A lone tryptophan lies among the leucines and acidic residues of the largely helical site considered here, on a Streptomyces N-terminal phage integrase SAM-like domain-containing protein. The binder is an antibody Fv, with each chain numbered sequentially. All structures and changes in binding come from computation, not experiment.

Target sequence: MRAGVDDGTYVNPKAGAIRVSELVTLWLDGQTFDNRRTYQRHEQRIRLHVVPTPLGKMRVKDVSASALRDWLRGQRELLEDSTLRLVFNNLQSAFDLAVDDELIRKNPCHLRAV

Starting Fv: VH: QVQLQQSGADLVRPGASVKLSCTASGFTSPNGAMHWVKQRPEQGLEWIGRIILGKGTTKYAPKFQDKATLTADTSSNTAYLQLSSLTSEDTAVYYCGRGSLKISWGQGTTLTVSS VL: DIVMTQSQKLMSTSVGDRVSITCKASQIINLRFAWYQQKPGQSPKPLIYLNSARATGVPDRFTGSGSGTDFTLTINNVQSDDLADYFCLQYQNGLITFGAGTKLELK

A model of the two together, with the target as the first chain:
Amino acid sequence: MRAGVDDGTYVNPKAGAIRVSELVTLWLDGQTFDNRRTYQRHEQRIRLHVVPTPLGKMRVKDVSASALRDWLRGQRELLEDSTLRLVFNNLQSAFDLAVDDELIRKNPCHLRAV
Amino acid sequence: QVQLQQSGADLVRPGASVKLSCTASGFTSPNGAMHWVKQRPEQGLEWIGRIILGKGTTKYAPKFQDKATLTADTSSNTAYLQLSSLTSEDTAVYYCGRGSLKISWGQGTTLTVSS
Amino acid sequence: DIVMTQSQKLMSTSVGDRVSITCKASQIINLRFAWYQQKPGQSPKPLIYLNSARATGVPDRFTGSGSGTDFTLTINNVQSDDLADYFCLQYQNGLITFGAGTKLELK
């Protein structure tokens, strides 16, 4: 693949260079919450279950279906299914934001292998 | 690809009101902040405010609190900037912008207030 | 409000030079910082966002650096097409504030 060319749009090599942990934190800061307790609950889930993980340390542009499956497998050993679903929904929303703002072309959470 | 299309140039008299529009397309998320910015000739850029398209909630710069009214039609993904009690100070190019990680801007709408 | 200060209003340069334009924020900025370019009669064009990410189509001779309160736009190998006004801005917490701009011109 030639530098600066990809699968149908140009994505600057530094686009999406921010970490997954940074993306979800920026996404959270942009959400409107009815009260402080709701914000703290979302912040806690992100801080405990995304930020310290290998996934959280990856660059947004490098996230693949396999990276998400590995993260899901690891977190399933720690979390009830309903809680894991909520954290995954937050990740999905954060990656949707990244697509809308043109940091990445496709949301990796929407890949069928996930 | 995301696109923002703004309404065309307008020429209005002092004392009137005007409503400028900005329509967003190509976004996957239904909710987003739409910002409005003013640029007068040979002046800097000034943030007017923003509206959250899905919720309709607004925030304004203090300077524009009594000048500008932001509204939206979420079914058409369109934001509106209404400017009231127009004076020559309101002659400017007005830009809309959307996004929180990277802001995409419209092409601008030139407003001329002239007697 | 977060005040964005560009202390250099006008900078003179020559084609081929390296130029650094600075911007200082009155408070810490967490990644939501950008550089814009504006040529006469044109809309502002994004160059850099999230501190250092180049916007689509921006040449790699434009680089953004810095974090917190101190930010720098560096233009390597200045071309005549780079002669423009350059603005910094912050866009965190649903607010935008702009620097006053730095005009880049030929000597």

Each design is built on, and compared with, the current lead, initially the starting Fv.

## Heavy 33 to tyrosine

Heavy Ala33Tyr, in CDR-H1, is strongly favored by the calculation and becomes the current lead. Alanine makes no steady contact, whereas tyrosine packs against target Gly30 and Leu97 and hydrogen-bonds to Gln31, a mixed surface that plausibly suits a ring bearing a hydroxyl. The pose shifts, bringing heavy Ser29 and Asn31 into hydrogen bonds with target Asp96 and Ser93, respectively.

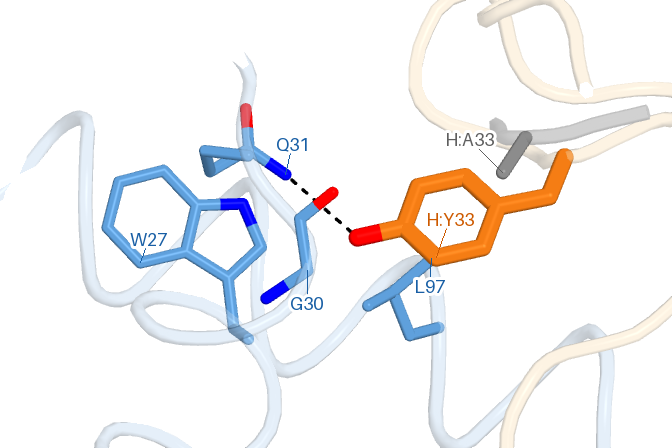
Heavy Ala33Tyr near target Trp27, Gly30, Gln31 and Leu97, with the old side chain gray, the new one orange and target residues blue. In every panel, a dashed line is a polar contact in that particular model; only those that persist from model to model count as bonds in the text.

## Heavy 33 to arginine

Heavy Tyr33Arg is predicted to weaken binding greatly. Arginine bonds to the target Gly30 backbone but reproduces neither the ring's packing nor its bond to Gln31, and the pose moves.

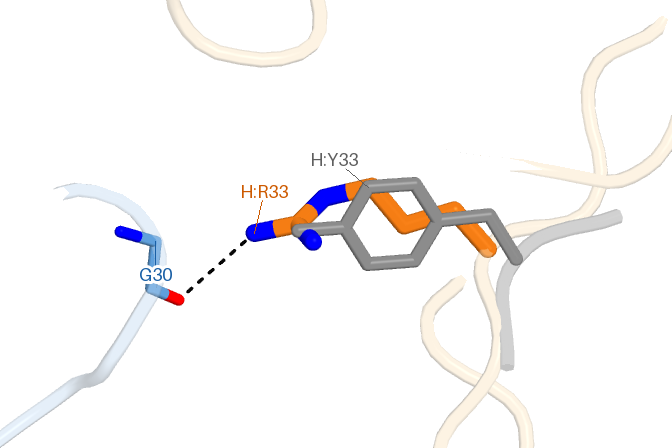
Heavy Tyr33Arg beside target Gly30.

## Heavy 50 to asparagine

The calculation strongly disfavors heavy Arg50Asn, in CDR-H2. Arginine hydrogen-bonds to target Thr32 and the Gly30 backbone; asparagine, probably too short, holds neither.

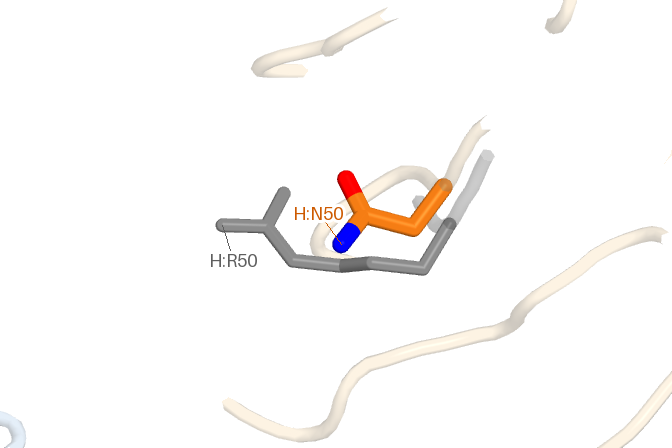
Heavy Arg50Asn, with no target residue close enough to draw.

## Heavy 52 and 100, light 50

Heavy Ile52Met/heavy Ser100Thr/light Leu50Phe is disfavored. Methionine, like isoleucine, only grazes target Gln31. Threonine gains packing on target Leu26 but loses serine's side-chain bond to Asp101, while phenylalanine exchanges target Pro13 for Glu22. Their individual effects cannot be separated.

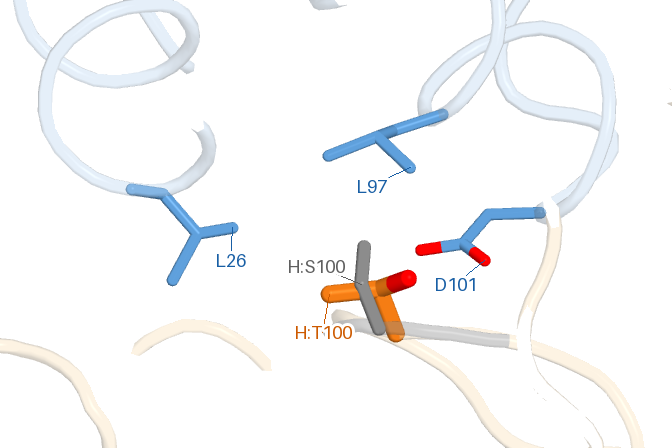
Heavy Ser100Thr near target Leu26, Leu97 and Asp101.

## Heavy 33, light 31 and 93

Much weaker binding is predicted for heavy Tyr33Gln/light Leu31Ala/light Asn93Ser. Glutamine keeps none of the tyrosine's contacts, alanine trades target Tyr10 and Pro13 for Leu26, and serine gives up a marginal contact with Asp29. The pose also shifts.

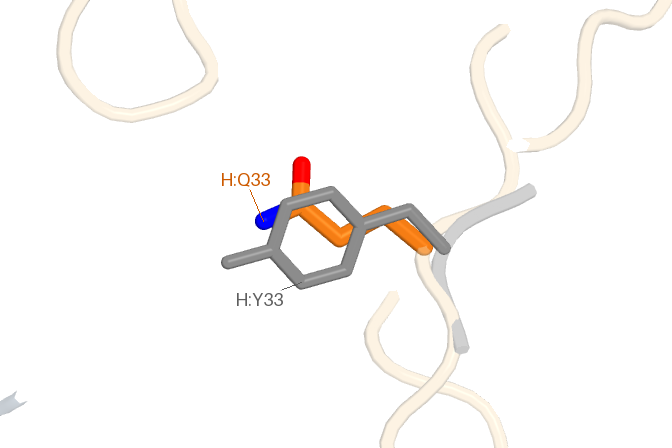
Heavy Tyr33Gln, with no target residue within drawing range.

## Heavy 55 to aspartate

Heavy Lys55Asp, in CDR-H2, is strongly disfavored. Lysine's hydrogen bond to target Gln31 disappears and the pose moves. A short, negative side chain may be poorly suited to this acidic site.

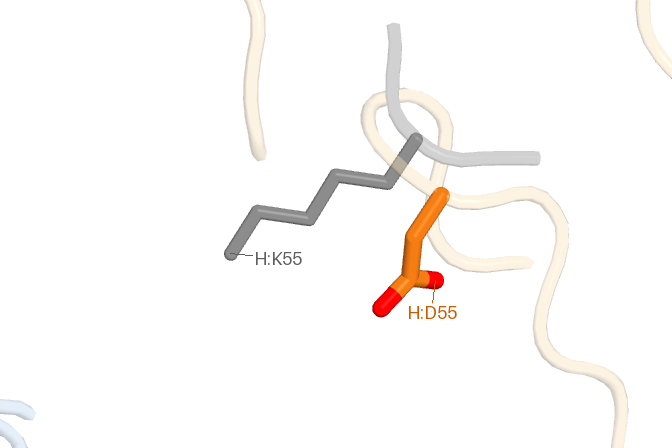
Heavy Lys55Asp, with no target residue near enough to show.

## Light 32, 93 and 94

Light Arg32His/Asn93Lys/Gly94Tyr is predicted to weaken binding substantially. Histidine still packs against target Leu26 but loses arginine's salt bridge to Asp29. Lysine remains peripheral, and tyrosine retains a backbone bond to Asp29. The missing charge pair is a plausible cause, though it is not isolated.

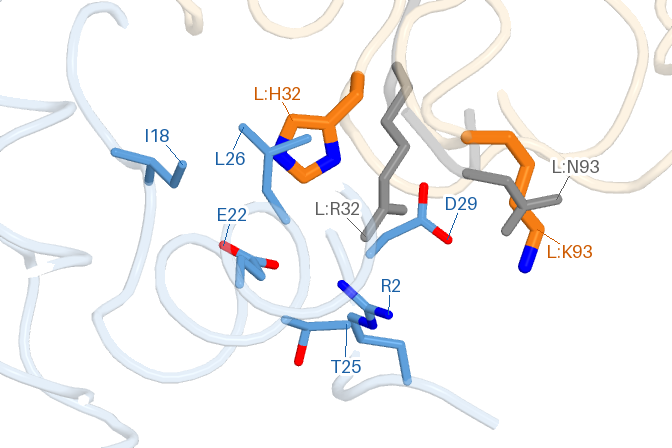
Light Arg32His/Asn93Lys near target Ile18, Glu22, Leu26 and Asp29.

## Light 52 to valine

Light Ser52Val, in CDR-L2, leaves predicted binding essentially unchanged and is not retained. A hydrogen bond to target Asn12 gives way to glancing contacts with Arg2 and Pro13, suggesting that this bond contributes little.

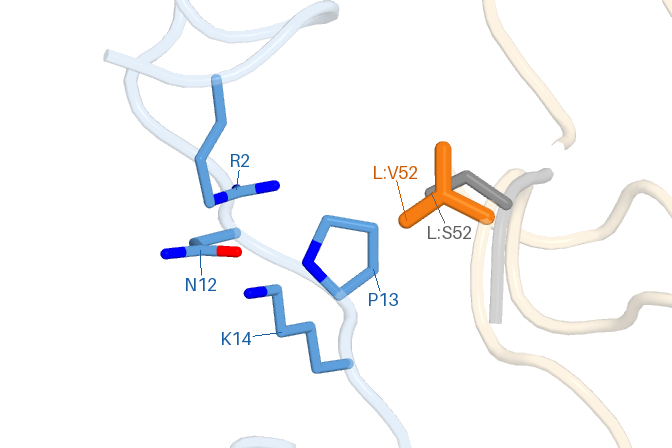
Light Ser52Val near target Arg2, Asn12, Pro13 and Lys14.

## Heavy 102 to arginine

Heavy Lys102Arg, in CDR-H3, is predicted to strengthen binding and joins Tyr33 in the current lead. Lysine bonds only to the target Asp101 backbone. Arginine bonds to Asp101 through its own backbone, packs against Asp101 and Glu102, and forms a salt bridge with Glu102, which its broad guanidinium group probably reaches more readily.

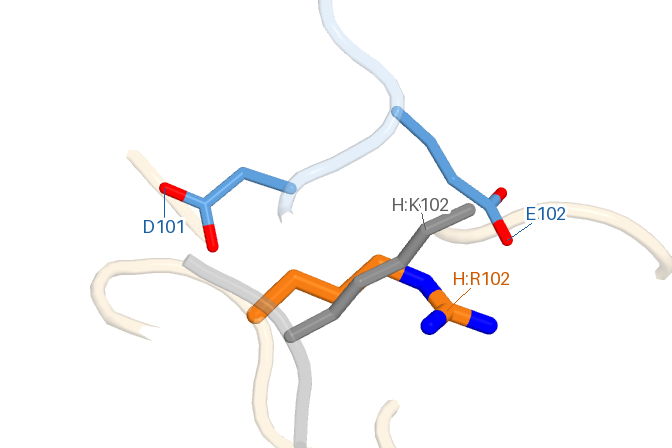
Heavy Lys102Arg beside target Asp101 and Glu102.

## Heavy 33 and 50, light 94

The calculation disfavors heavy Tyr33Thr/heavy Arg50Ser/light Gly94Arg. None of the new residues makes steady contact, and the pose shifts. The two heavy substitutions remove bonds to target Gly30, Gln31 and Thr32, which likely matter more than glycine's faint contact with Asp29.

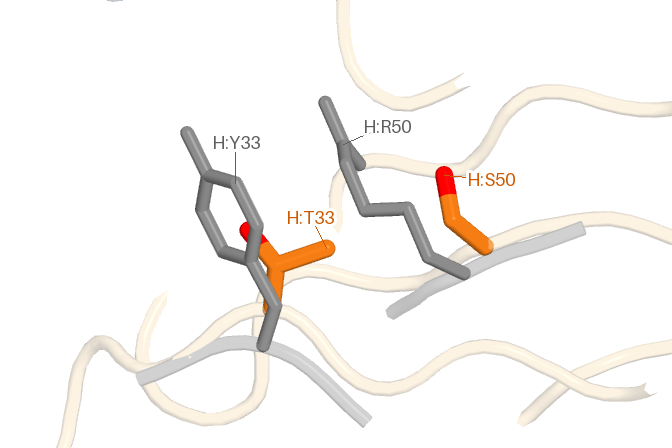
Heavy Tyr33Thr/Arg50Ser, with no target residue close enough to draw.

## Heavy 52 to phenylalanine

A large predicted loss of binding follows heavy Ile52Phe, in CDR-H2. Both residues merely brush target Gln31, so local contacts do not explain it. The pose does shift, breaking the CDR-H1 bonds to target Ser93 and Asp96.

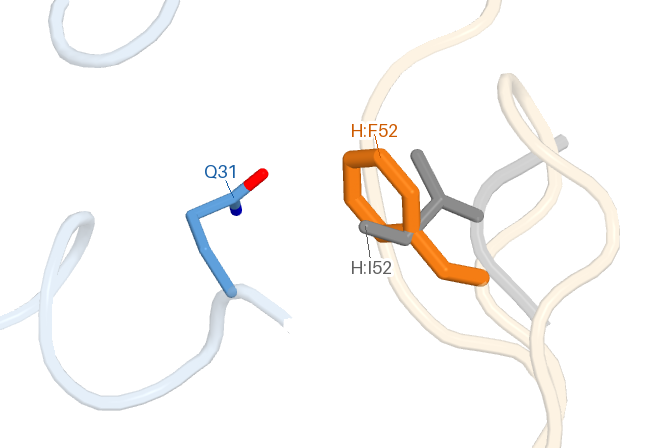
Heavy Ile52Phe beside target Gln31.

## Heavy 32 to isoleucine

Heavy Gly32Ile, in CDR-H1, is strongly disfavored. Glycine lies lightly against target Leu97 and Asp100, whereas isoleucine packs on Asp100. The added bulk may displace the loop in this background, since the pose moves and the bonds to target Ser93 and Asp96 break.

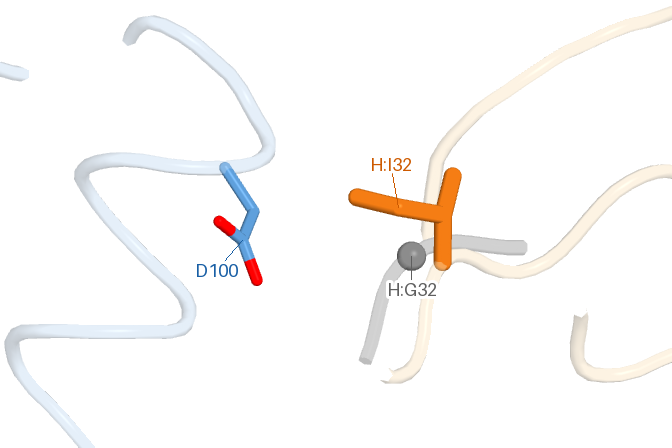
Heavy Gly32Ile beside target Asp100.

## Heavy 32 and 101, light 49

Heavy Gly32Arg/heavy Leu101Pro/light Tyr49Gln is predicted to weaken binding severely. No reliable pose emerges, so new contacts cannot be assigned. In the current lead, heavy Leu101 packs on target Leu26, light Tyr49 packs on Leu103, and both bond to Asp101. Proline's lack of an amide hydrogen may contribute.

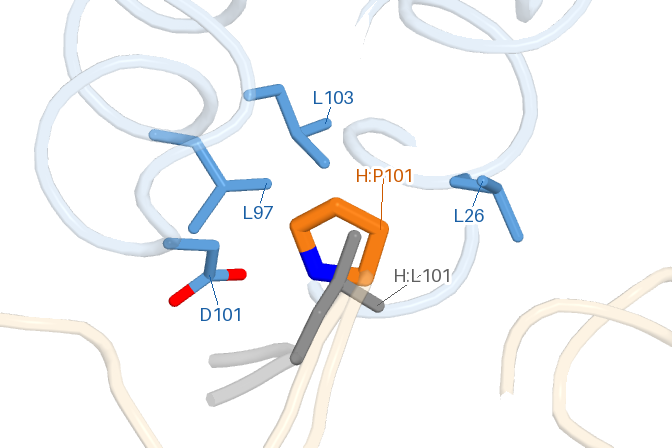
Heavy Leu101Pro with target Leu26, Leu97, Asp101 and Leu103.

## Heavy 50 and 100, light 52

Weaker binding is predicted for heavy Arg50Leu/heavy Ser100Lys/light Ser52Glu. Leucine loses the bonds to target Gly30 and Thr32, lysine loses those to Asp101, and light 52 stays out of steady contact. The shifted pose gains contacts with target Phe33 and Asp34, apparently without compensating.

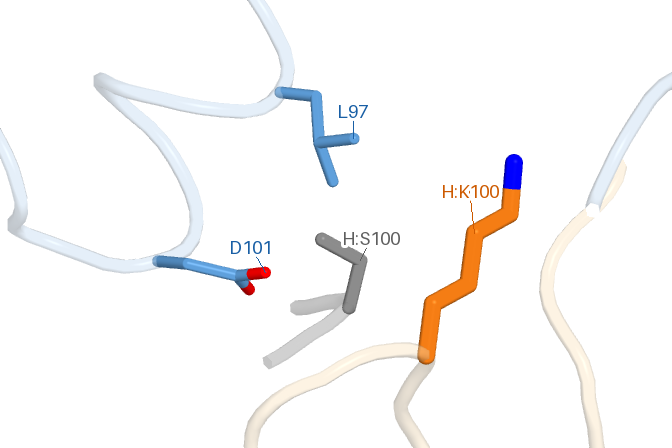
Heavy Ser100Lys near target Leu97 and Asp101.

## Heavy 33 to leucine

Heavy Tyr33Leu is strongly disfavored by the calculation. Leucine holds none of the contacts with target Gly30, Gln31 and Leu97, and the pose shifts, suggesting that hydrophobicity alone is insufficient here.

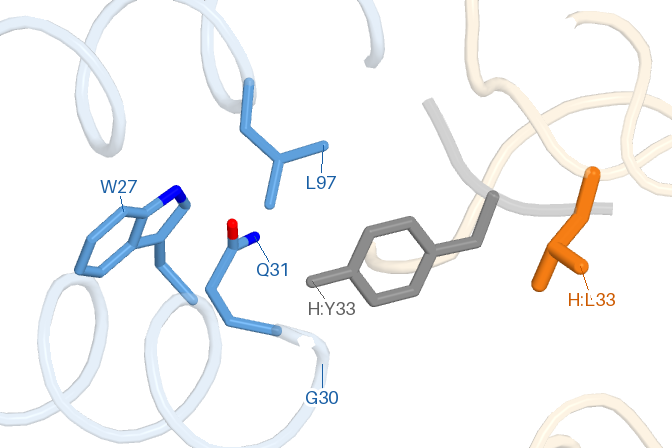
Heavy Tyr33Leu near target Trp27, Gly30, Gln31 and Leu97.

## Heavy 31 to threonine

Predicted binding weakens sharply with heavy Asn31Thr, in CDR-H1. Asparagine packs against and hydrogen-bonds to both target Ser93 and Asp96, while threonine keeps only the Asp96 bond. The longer amide seems necessary to span the pair.

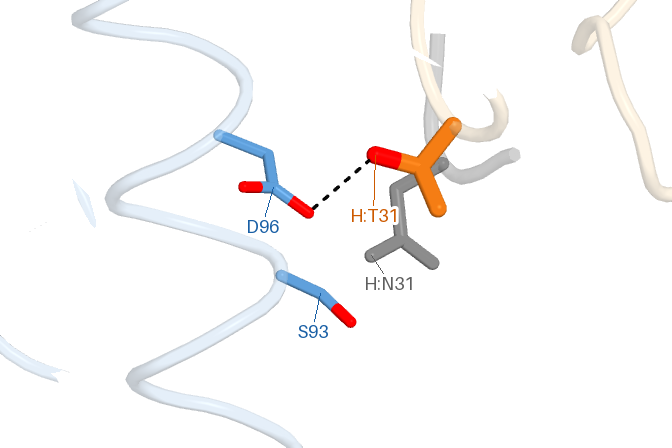
Heavy Asn31Thr beside target Ser93 and Asp96.

## Heavy 33 to alanine

The reversion heavy Tyr33Ala is strongly disfavored. Its contacts with target Gly30, Gln31 and Leu97 vanish and the Fv adopts a different pose, consistent with tyrosine setting the orientation.

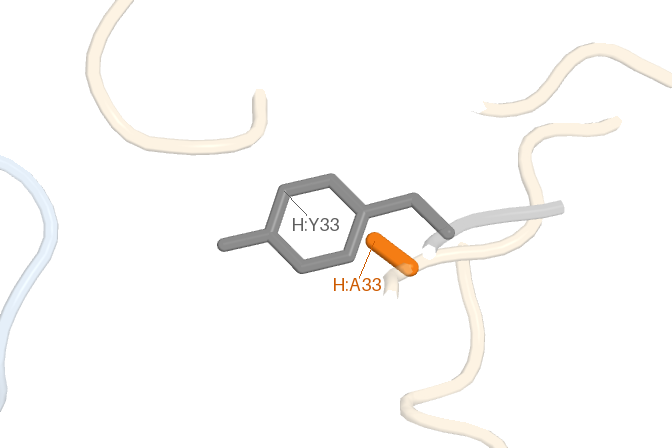
Heavy Tyr33Ala, with no target residue within drawing range.

## Heavy 32 and 100, light 91

Heavy Gly32Ile/heavy Ser100Phe/light Tyr91Ile is favored and becomes the current lead. Phenylalanine gives up serine's side-chain bond to target Asp101, keeps the backbone bond, and packs against Leu26, Trp27 and Leu97, a nonpolar patch suited to an aromatic ring. Heavy Ile32 packs on target Asp100, while light Ile91 loses a slight contact with Asp29. Since Gly32Ile is disfavored alone, its partners evidently offset or accommodate it. Phenylalanine is the likelier contributor, but no design isolates it.

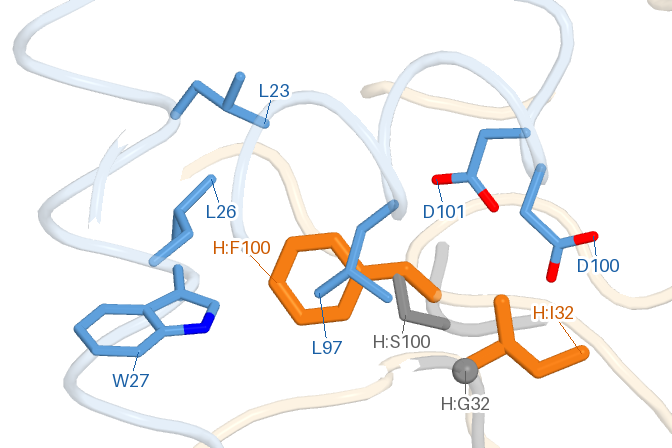
Heavy Ser100Phe/Gly32Ile near target Leu26, Trp27, Leu97, Asp100 and Asp101.

## What the predictions favor

The best design overall carries heavy Gly32Ile/Ala33Tyr/Ser100Phe/Lys102Arg and light Tyr91Ile. Its interface is modelled confidently, and its predicted binding is much stronger than that of the starting Fv.

Final Fv: VH: QVQLQQSGADLVRPGASVKLSCTASGFTSPNIYMHWVKQRPEQGLEWIGRIILGKGTTKYAPKFQDKATLTADTSSNTAYLQLSSLTSEDTAVYYCGRGFLRISWGQGTTLTVSS VL: DIVMTQSQKLMSTSVGDRVSITCKASQIINLRFAWYQQKPGQSPKPLIYLNSARATGVPDRFTGSGSGTDFTLTINNVQSDDLADYFCLQIQNGLITFGAGTKLELK

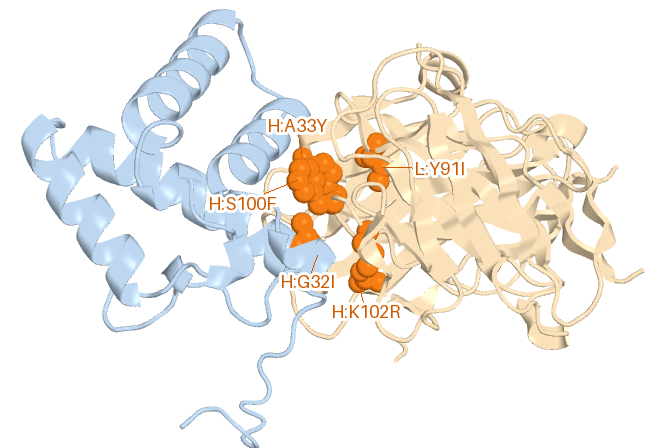
The final complex, with the target pale blue, the binder pale orange and side chains differing from the start as orange spheres.

The predictions favor tyrosine at heavy 33, joining nonpolar packing on target Leu97 to hydrogen bonds with Gly30 and Gln31. They favor long, basic donors at heavy 50 and 55 for the Gly30 to Thr32 stretch, asparagine at heavy 31 for Ser93 and Asp96, and arginine at heavy 102 for Glu102. Evidence from combined substitutions also supports an aromatic ring at heavy 100 against target Leu26, Trp27 and Leu97, arginine at light 32 opposite Asp29, and intact CDR-H3 backbone bonds to Asp101.

They argue against replacing heavy Tyr33, shortening the polar side chains at heavy 31, 50 and 55, placing phenylalanine at heavy 52, or introducing heavy Ile32 alone. Most disfavored designs lose the bond from heavy Ser29 to target Asp96, often with that from heavy Asn31 to Ser93, so a new contact appears worthwhile chiefly when it leaves this CDR-H1 arrangement in place.